Q: The target is a thiamine-binding protein from Actinomycetota: MIVEIQVLPSPAGTPGGRWEHVEAALTLIKGSGLSYEVGPMGTSIEGEPDELWPLLRRVHEATLASGAEGVISVVKISESRLDERRTTMAQLVGPWRS

The starting binder is an antibody Fv: VH: QVQLVQSGAEVKKPGSSVKVSCKASGGSIRTFSISWVRQAPGQGLEWMGWILPKYSYTNYAQKFQGRVIITADESSNTAYMELNSLKSEDTAVYYCAKREISSSLTGSDSDYLAFDIWGQGTMVTVSS VL: DIVLTQTPLSLPVSLGDQASISCRSSQSLLNSNGNNRLHWYLQKPGQSPKLLIYKASNRASGVPDRFSGSGSGTDFTLKISRVEAEDLGVYFCSQYSGNFRTTFGAGTKLELK

Folding the sequences together gives this model.
């Protein structure tokens, strides 16, 4: 299962850090032990459904826990019915990065 | 090099609480996660929970949910584990251990989430 | 939670023997980039655990090459080619899942016959 999540907290940060609430969410992704890639419009994460669904909830909530007044999250989810038909993030982007 | 130094041994009565400290040196606790792991005499390792100190994100093992509180103080570079409502079966050596947090924009480095540095352990004895 | 089953629980050896310790996971530990989220620790008597092998097969710094890890998915093995006295103690396998939970195997005590 591959997800992309973009968190859009209001405000994005504090007087001490413009993007502090976004970085709070990113810190959680970095600590998950899952494969991820930070992009300009969101963060892609790859894992099993039982890992990703709880993580998505925690990432969405993280900016509120760090002090944001509200948050909008945009989530894209890709999942295949058959394991032999799964495409990894590495397979999707690998030909374009080497 | 990072070192984790824990507070000294404690003897407690049933129903009381204990708070064990874990002070880091040679690196900032903002750059890694701290887990707490205990070992009862003659027994295996039991994970209790962890903290990401930068934002105080915690996760607790279900067995300890509601009894354990893990905190961190970045200004003293110290993590804490508090265990409430102590019972005799809580007699154990309590360890803190660290995992690195990736600074990378890609997550292949975060797959290295082993406990690379452990504290010396803190014996907590719960007896009447 | 992911259950790790170690076998044997006790492994009596003579110095110079080969030793083999198994860890079986209730779920696959292989992530999409080909890394297994399985680690091995050694706890010598009276000491804290120390990292021995990370990501199934990579030796931690300062770990002798007589230690090797292998396996993928659900089945993992730690091998010691020639046991030395300093290798005695309890070996634990461990995993870290993407739901921020860690589990340990019950441990394998490597001891002299």
């Amino acid at each position: 299962m591959i997800v992309e999540i973009q968190v859009l907290p209001s405000p994005a940060g504090t007087p001490g850090g413009r993007w502090e609430h976004v970085e709070a969410a990113l810190t959680l992704i970095k600590g998950s032990g899952l494969s991820y890639e930070v992009g300009p419009m969101g963060t892609s994460i790859e894992g099993e459904p039982d890992e990703l669904w709880p993580l998505l909830r925690r990432v969405h909530e993280a900016t509120l826990a760090s002090g944001a007044e509200g948050v909008i999250s945009v989530v894209k989810i890709s999942e295949s019915r058959l394991d032999e038909r799964r495409t990894t993030m590495a397979q999707l982007v690998g030909p374009w990065r080497s | 090099q990072v070192q984790l130094v824990q507070s000294g041994a404690e003897v407690k009565k049933p129903g009381s609480s204990v708070k064990v400290s874990c002070k880091a040196s040679g690196g900032s606790i903002r750059t890694f996660s701290i887990s707490w792991v205990r070992q009862a005499p003659g027994q295996g390792l039991e994970w209790m929970g962890w903290i990401l100190p930068k934002y105080s994100y915690t996760n607790y093992a279900q067995k300890f949910q509601g009894r354990v509180i893990i905190t961190a103080d970045e200004s003293s570079n110290t993590a804490y584990m508090e265990l409430n409502s102590l019972k005799s079966e809580d007699t154990a050596v309590y360890y803190c251990a660290k995992r690195e947090i990736s600074s990378s924009l890609t997550g292949s480095d975060s797959d290295y989430l082993a406990f690379d540095i452990w504290g010396q352990g803190t014996m907590v004895t719960v007896s009447s | 939670d992911i259950v790790l089953t170690q076998t044997p629980l006790s492994l009596p050896v003579s110095l110079g023997d080969q030793a083999s310790i198994s860890c079986r996971s209730s779920q696959s530990l292989l992530n999409s980039n080909g890394n297994n989220r399985l680690h091995w620790y050694l706890q010598k008597p009276g000491q804290s655990p120390k990292l021995l092998i990370y990501k199934a097969s990579n030796r931690a710094s300062g770990v002798p090459d007589r230690f090797s890890g292998s396996g993928s998915g659900t089945d993992f093995t730690l091998k010691i080619s020639r046991v030395e006295a300093e290798d005695l103690g309890v070996y634990f396998c461990s995993q870290y899942s993407g739901n921020f939970r860690t589990t340990f195997g019950a441990g394998t005590k490597l001891e002299l016959k």

Where do they meet?

A: The site spans the target's helix from Glu20 to Ser32, the loop and strand running on to Val38, nearby Glu46, and helical residues from Glu51 to Ser66. Numbering is sequential along each chain, with no antibody scheme. Every structure and effect on binding here is a computational prediction, not a measurement.

Q: Is the variant with heavy-chain L113Y plus light-chain N31D+R37D predicted to bind less well than the starting design?

A: Yes, less well in the prediction. Heavy-chain Leu113 rests on target Gly33, light-chain Asn31 grazes target Ser35, and light-chain Arg37 forms a salt bridge with target Glu51. The variant has no reliable pose, but replacing that arginine with an acid plausibly turns attraction into repulsion.

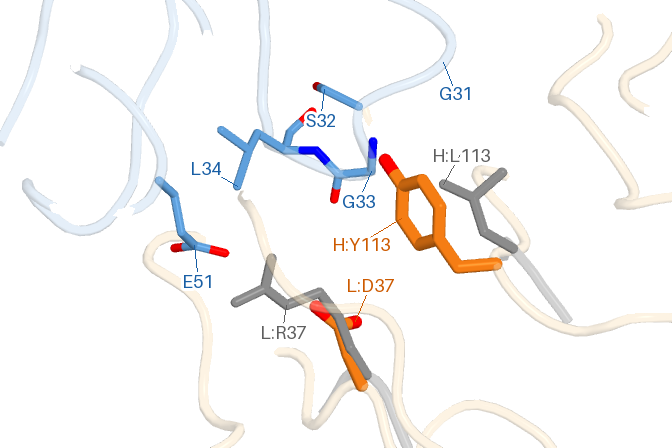
Heavy-chain L113Y and light-chain R37D, overlaid on the earlier pose near target Gly33 and Glu51, with old side chains gray, new ones orange and target residues blue. The close-ups each come from a single predicted structure, whose polar contacts are dashed; the text follows the consensus of the predictions, so the two can differ.

Q: Good or bad for binding: heavy-chain Y57F+L105I?

A: Neither, by prediction. Heavy-chain Phe57 gives up tyrosine's hydrogen bond to the target's Ala24 backbone, but still covers Ala24, Leu28 and Ala62 and adds Ala65. Heavy-chain Ile105 keeps leucine's backbone bond and packing with target Val38. The starting design remains the current lead.

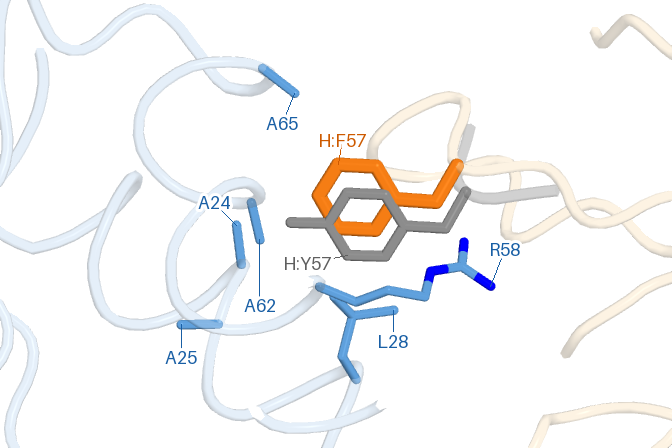
Heavy-chain Y57F among target Ala24, Leu28, Ala62 and Ala65.

Q: Would the variant with heavy-chain G107W plus light-chain G98F be expected to bind less well?

A: Yes, far weaker binding is predicted. Both glycines bond through their backbones, heavy-chain Gly107 to target Tyr36 and light-chain Gly98 to target Glu51. The variant's placement is uncertain, though large rings may prevent such close approaches.

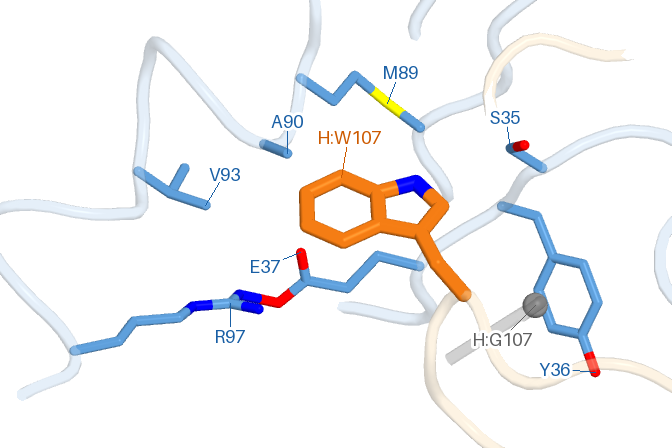
Heavy-chain G107W near target Ser35, Tyr36 and Glu37.

Q: What about heavy-chain Y55W plus light-chain F100V? Worth it?

A: Probably not; binding is predicted to fall. Heavy-chain Tyr55 lies along target Glu23, Ala24 and Thr27, while light-chain Phe100 covers target Leu28, Gly31, Ser32 and Leu55. No dependable pose emerges, but valine may be too small for that patch.

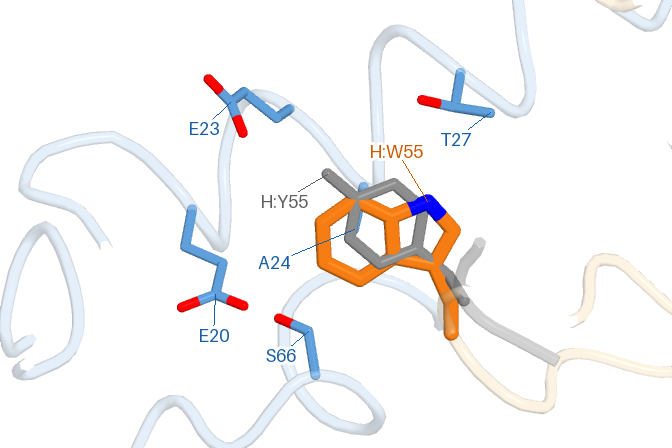
Heavy-chain Y55W beside target Glu23, Ala24 and Thr27.

Q: Does the heavy-chain S102P+T106K+G107S variant lose predicted affinity?

A: No, it gains predicted affinity and becomes the current lead. Heavy-chain Pro102 trades serine's hydrogen bond to target Tyr36 for packing on Lys30. Heavy-chain Lys106 lies against target Glu37, which threonine only brushes, though it nears the like-charged Arg97. Heavy-chain Ser107 keeps glycine's backbone bond to target Tyr36, adds another bond to that backbone, and packs against Ser35 and Tyr36. The loop seems to fit the strand more closely, but no single substitution can be credited.

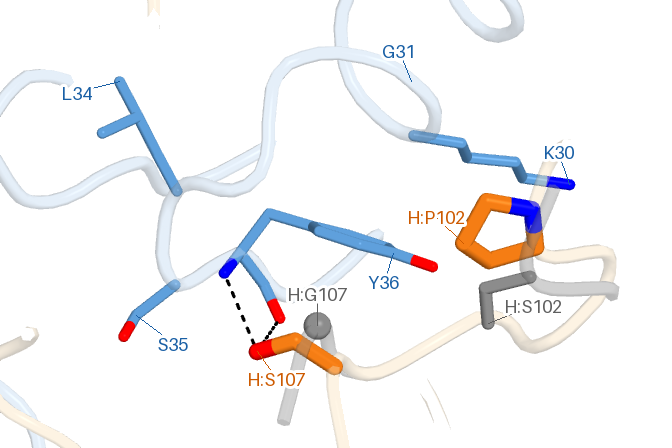
Heavy-chain G107S and S102P by target Lys30, Ser35 and Tyr36.

Q: Is the heavy-chain Y55H+I101F variant predicted to bind less well than the current lead?

A: No, about as well in the model, and the lead stays. Heavy-chain His55 touches target Ala24 and Thr27, as tyrosine does. Heavy-chain Phe101 settles on target Thr27 and Gly31, which isoleucine only skims, while heavy-chain Thr58 loses its backbone bond to target Arg58. These changes may cancel.

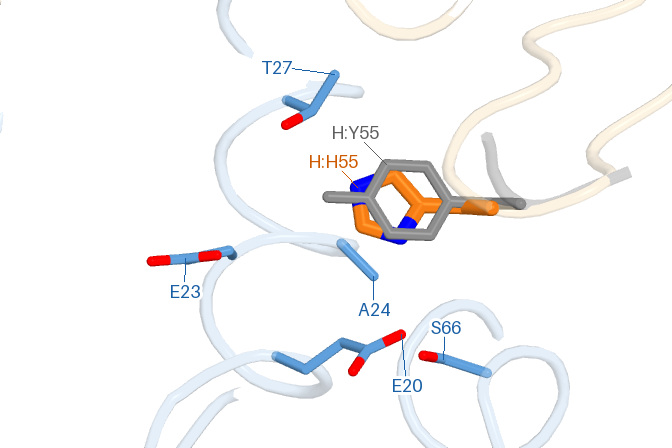
Heavy-chain Y55H near target Ala24 and Thr27.

Q: Good or bad for binding: heavy-chain N59R plus light-chain G98Q?

A: Bad, in the prediction. Heavy-chain Asn59 scarcely reaches target Arg58; arginine gets there but sets two positive charges together. Light-chain Gln98 loses glycine's backbone bond to target Glu51 and finds no stable replacement. Heavy-chain Thr58 also loses its bond to target Arg58. Either substitution could be responsible.

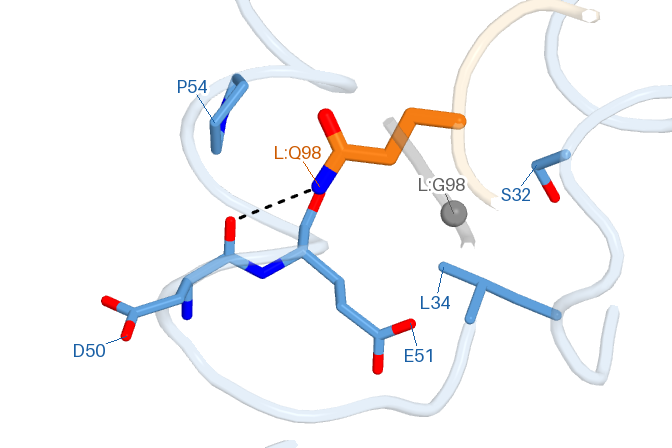
Light-chain G98Q near target Leu34, Glu51 and Pro54.

Q: Would the variant with heavy-chain S103L plus light-chain Y96H be expected to bind less well?

A: Yes, weaker binding is predicted. Heavy-chain Leu103 preserves serine's backbone bond to target Lys30. Light-chain His96, however, loses tyrosine's hydrogen bond to the target's Gly31 backbone and only grazes Ser32 and Gly33. Its shorter reach is the likelier cause.

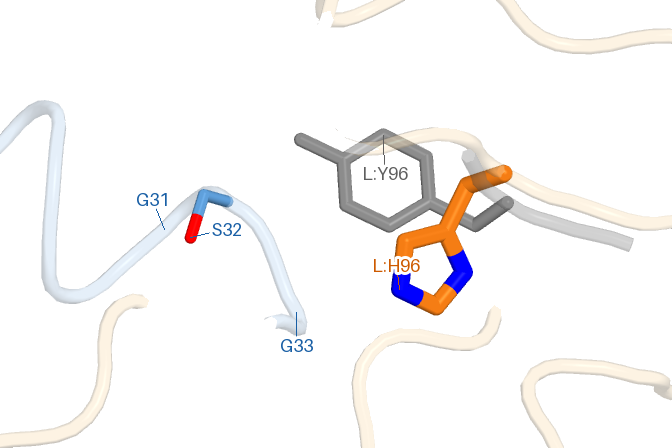
Light-chain Y96H beside target Gly31, Ser32 and Gly33.

Q: Is heavy-chain Y57W plus light-chain F100I worth making?

A: Probably not; a fall in binding is predicted. Heavy-chain Trp57 still covers target Ala24, Leu28 and Ala62, but lacks the bond this lead's tyrosine makes to the Ala62 backbone. Light-chain Ile100 keeps only faint contact with target Leu28 and Arg58, where phenylalanine spreads from Leu28 across Gly31 and Ser32 to Leu55 and Arg58. That lost packing probably matters more.

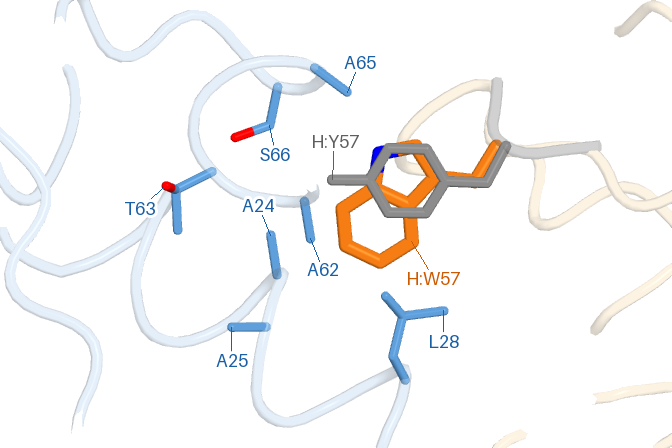
Heavy-chain Y57W among target Ala24, Leu28 and Ala62.

Q: Does the heavy-chain L52I+N59Q variant lose predicted affinity?

A: No, predicted affinity rises, and this becomes the current lead. Heavy-chain Ile52 sits on target Thr27 just as leucine does. Heavy-chain Gln59, one carbon longer than asparagine, now hydrogen-bonds to target Arg58. A neutral acceptor appears to suit that arginine, although isoleucine may also contribute.

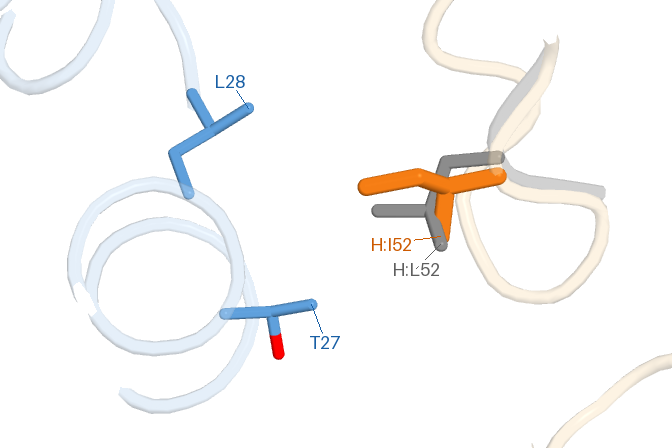
Heavy-chain L52I next to target Thr27 and Leu28.

Q: Is the variant with heavy-chain Y57R+L105H plus light-chain S32D predicted to bind less well?

A: Yes, much less well by prediction, and it has no trustworthy pose. In the lead, heavy-chain Tyr57 covers the nonpolar patch around target Leu28, heavy-chain Leu105 pairs with target Val38, and light-chain Ser32 hydrogen-bonds to target Ser35 and Glu46. Arginine would bring charge onto that patch, and aspartate would face another acid, so either could hurt.

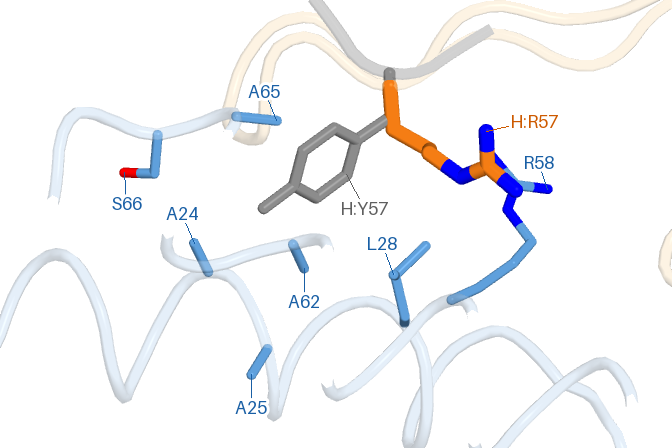
Heavy-chain Y57R overlaid on the earlier pose, among target Ala24, Leu28 and Ala62.

Q: Good or bad for binding: heavy-chain K106Y plus light-chain F100S?

A: Very bad, as modelled. Heavy-chain Tyr106 keeps lysine's packing on target Glu37 and adds Arg97, but gives up the positive charge. Light-chain Ser100 abandons phenylalanine's broad footprint for a slight touch on target Gly31. Heavy-chain Tyr57 and Gln59 also lose their hydrogen bonds to the target. Removing the light-chain ring again looks costly.

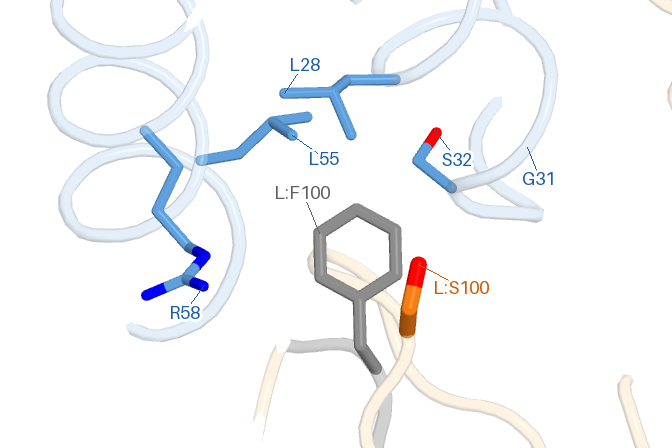
Light-chain F100S facing target Leu28, Gly31, Ser32 and Leu55.

Q: Would the heavy-chain Y57R+S103T+L105H variant be expected to bind less well?

A: Yes, far weaker binding is predicted. Heavy-chain Ser103 bonds through its backbone to target Lys30, but the variant's pose is too uncertain to show what threonine does. Since heavy-chain Y57R+L105H recurs here with light-chain Ser32 intact, suspicion falls on that pair, perhaps chiefly on charge reaching the patch around target Leu28.

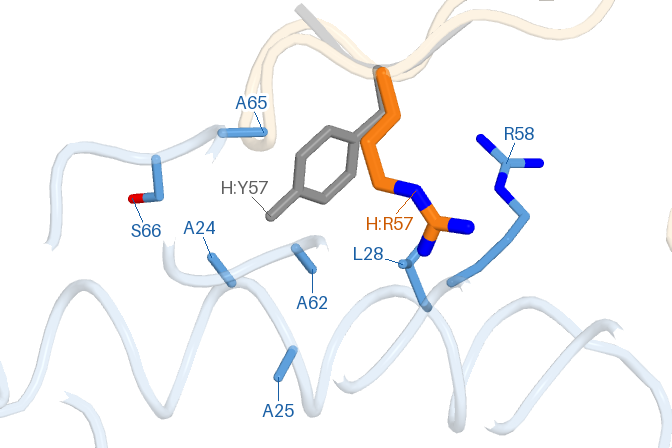
Heavy-chain Y57R placed on the earlier pose, near target Leu28, Arg58 and Ala62.

Q: How about heavy-chain S107I plus light-chain R37L? Worth it?

A: Probably not; binding is predicted to fall sharply, and the model finds no convincing arrangement. Isoleucine lacks the hydroxyl of heavy-chain Ser107 and may crowd its pairing with target Tyr36. Leucine cannot replace the salt bridge from light-chain Arg37 to target Glu51.

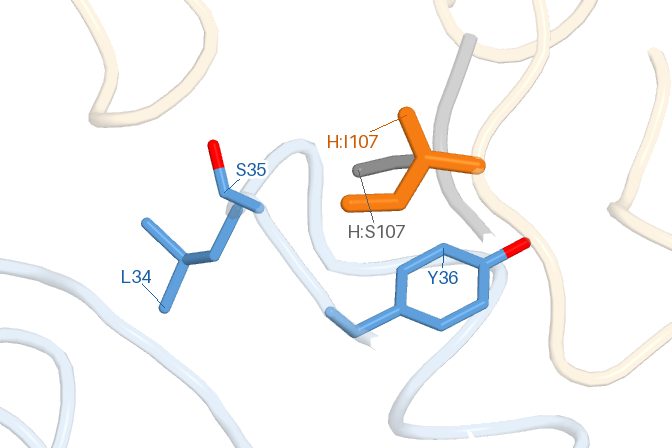
Heavy-chain S107I overlaid on the earlier pose, beside target Leu34, Ser35 and Tyr36.

Q: Does the heavy-chain Y57F+L105R variant lose predicted affinity?

A: No, it gains predicted affinity and becomes the current lead. Heavy-chain Phe57 keeps its packing on target Ala24, Leu28 and Ala62 while losing the bond to Ala62. Heavy-chain Arg105 retains leucine's backbone bond and packing with target Val38. The contacts do not explain the gain. The neutral round with heavy-chain Y57F+L105I points toward the arginine, but that was on a different background.

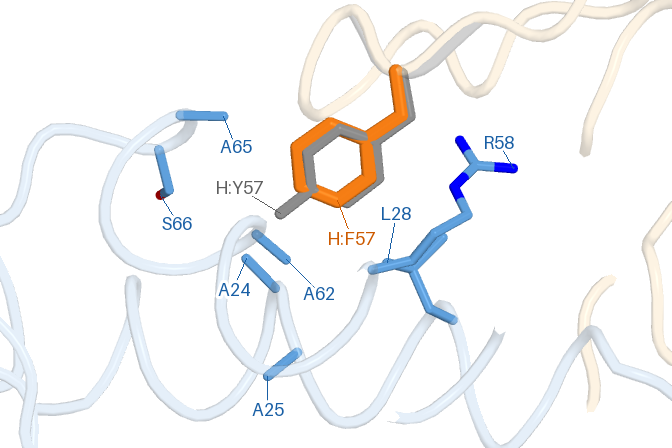
Heavy-chain Y57F near target Ala24, Leu28 and Ala62.

Q: Is the heavy-chain I52V+Y55R variant predicted to bind less well?

A: Yes, far less well, as modelled. Heavy-chain Val52 nearly loses isoleucine's contact with target Thr27. Heavy-chain Arg55 keeps tyrosine's packing on target Ala24 and Thr27, and adds a salt bridge to Glu23 and a bond to the Glu20 backbone. Exposed polar bonds may be poor compensation for lost nonpolar contact, but the contacts hardly explain so large a drop.

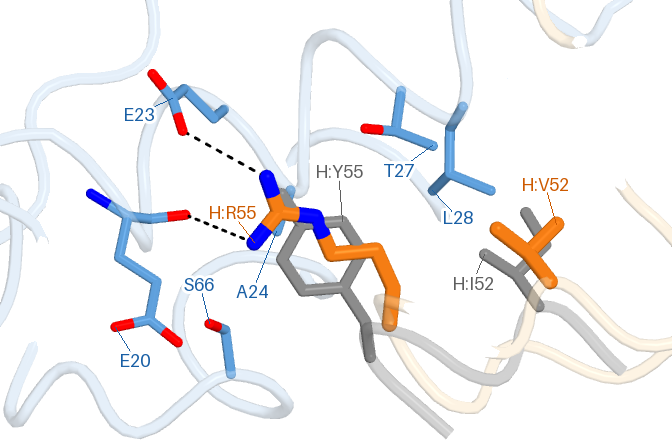
Heavy-chain Y55R and I52V along target Glu20, Glu23, Ala24 and Thr27.

Q: Good or bad for binding: heavy-chain F57Y+R105Y plus light-chain N31D?

A: Very bad, by prediction, with no well-defined pose. Heavy-chain Tyr57 serves in earlier leads, so the other substitutions are likelier causes. Heavy-chain Tyr105 may disturb arginine's pairing with target Val38, and light-chain Asp31 lacks the amide donor that probably lets asparagine bond to the target's Gly33 backbone.

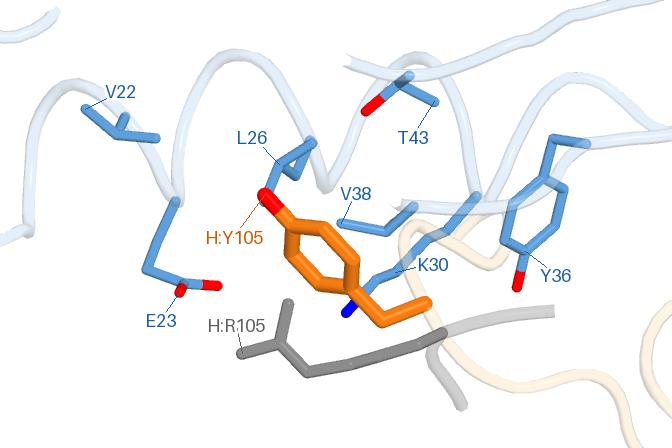
Heavy-chain R105Y overlaid on the earlier pose, near target Leu26, Tyr36 and Val38.

Q: Which design comes out best?

A: The one with heavy-chain L52I+Y57F+N59Q+S102P+L105R+T106K+G107S and an unchanged light chain. It is predicted to bind far better than the start, with moderate confidence in the modelled interface. Its sequence is: VH: QVQLVQSGAEVKKPGSSVKVSCKASGGSIRTFSISWVRQAPGQGLEWMGWIIPKYSFTQYAQKFQGRVIITADESSNTAYMELNSLKSEDTAVYYCAKREIPSSRKSSDSDYLAFDIWGQGTMVTVSS VL: DIVLTQTPLSLPVSLGDQASISCRSSQSLLNSNGNNRLHWYLQKPGQSPKLLIYKASNRASGVPDRFSGSGSGTDFTLKISRVEAEDLGVYFCSQYSGNFRTTFGAGTKLELK

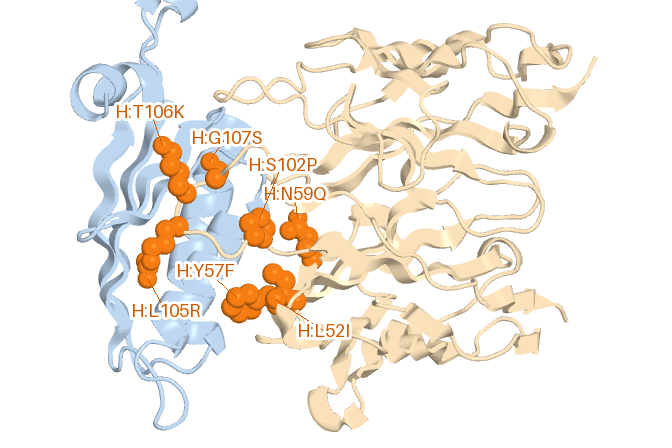
The final complex, with the target pale blue, the binder pale orange and side chains differing from the start as orange spheres.

Q: What does this target want from a binder?

A: The predictions favor aromatic cover around target Leu28, from phenylalanine or tyrosine at heavy-chain 57 and phenylalanine at light-chain 100. They favor isoleucine or leucine at heavy-chain 52 against target Thr27, with tyrosine or histidine at heavy-chain 55.

Along target Tyr36 to Val38, they favor backbone pairing with the heavy-chain loop carrying Pro102, Arg105, Lys106 and a small Ser107. The preferred polar partners are heavy-chain Gln59 for target Arg58, light-chain Arg37 and Gly98 for target Glu51, and light-chain Tyr96 for target Gly31.

They disfavor shrinking heavy-chain 52 or light-chain 100, bulk at heavy-chain 107 or light-chain 98, arginine at heavy-chain 55, 57 or 59, histidine or tyrosine at heavy-chain 105, and aspartate at light-chain 31, 32 or 37. Because every round combines substitutions, each of these preferences remains an inference.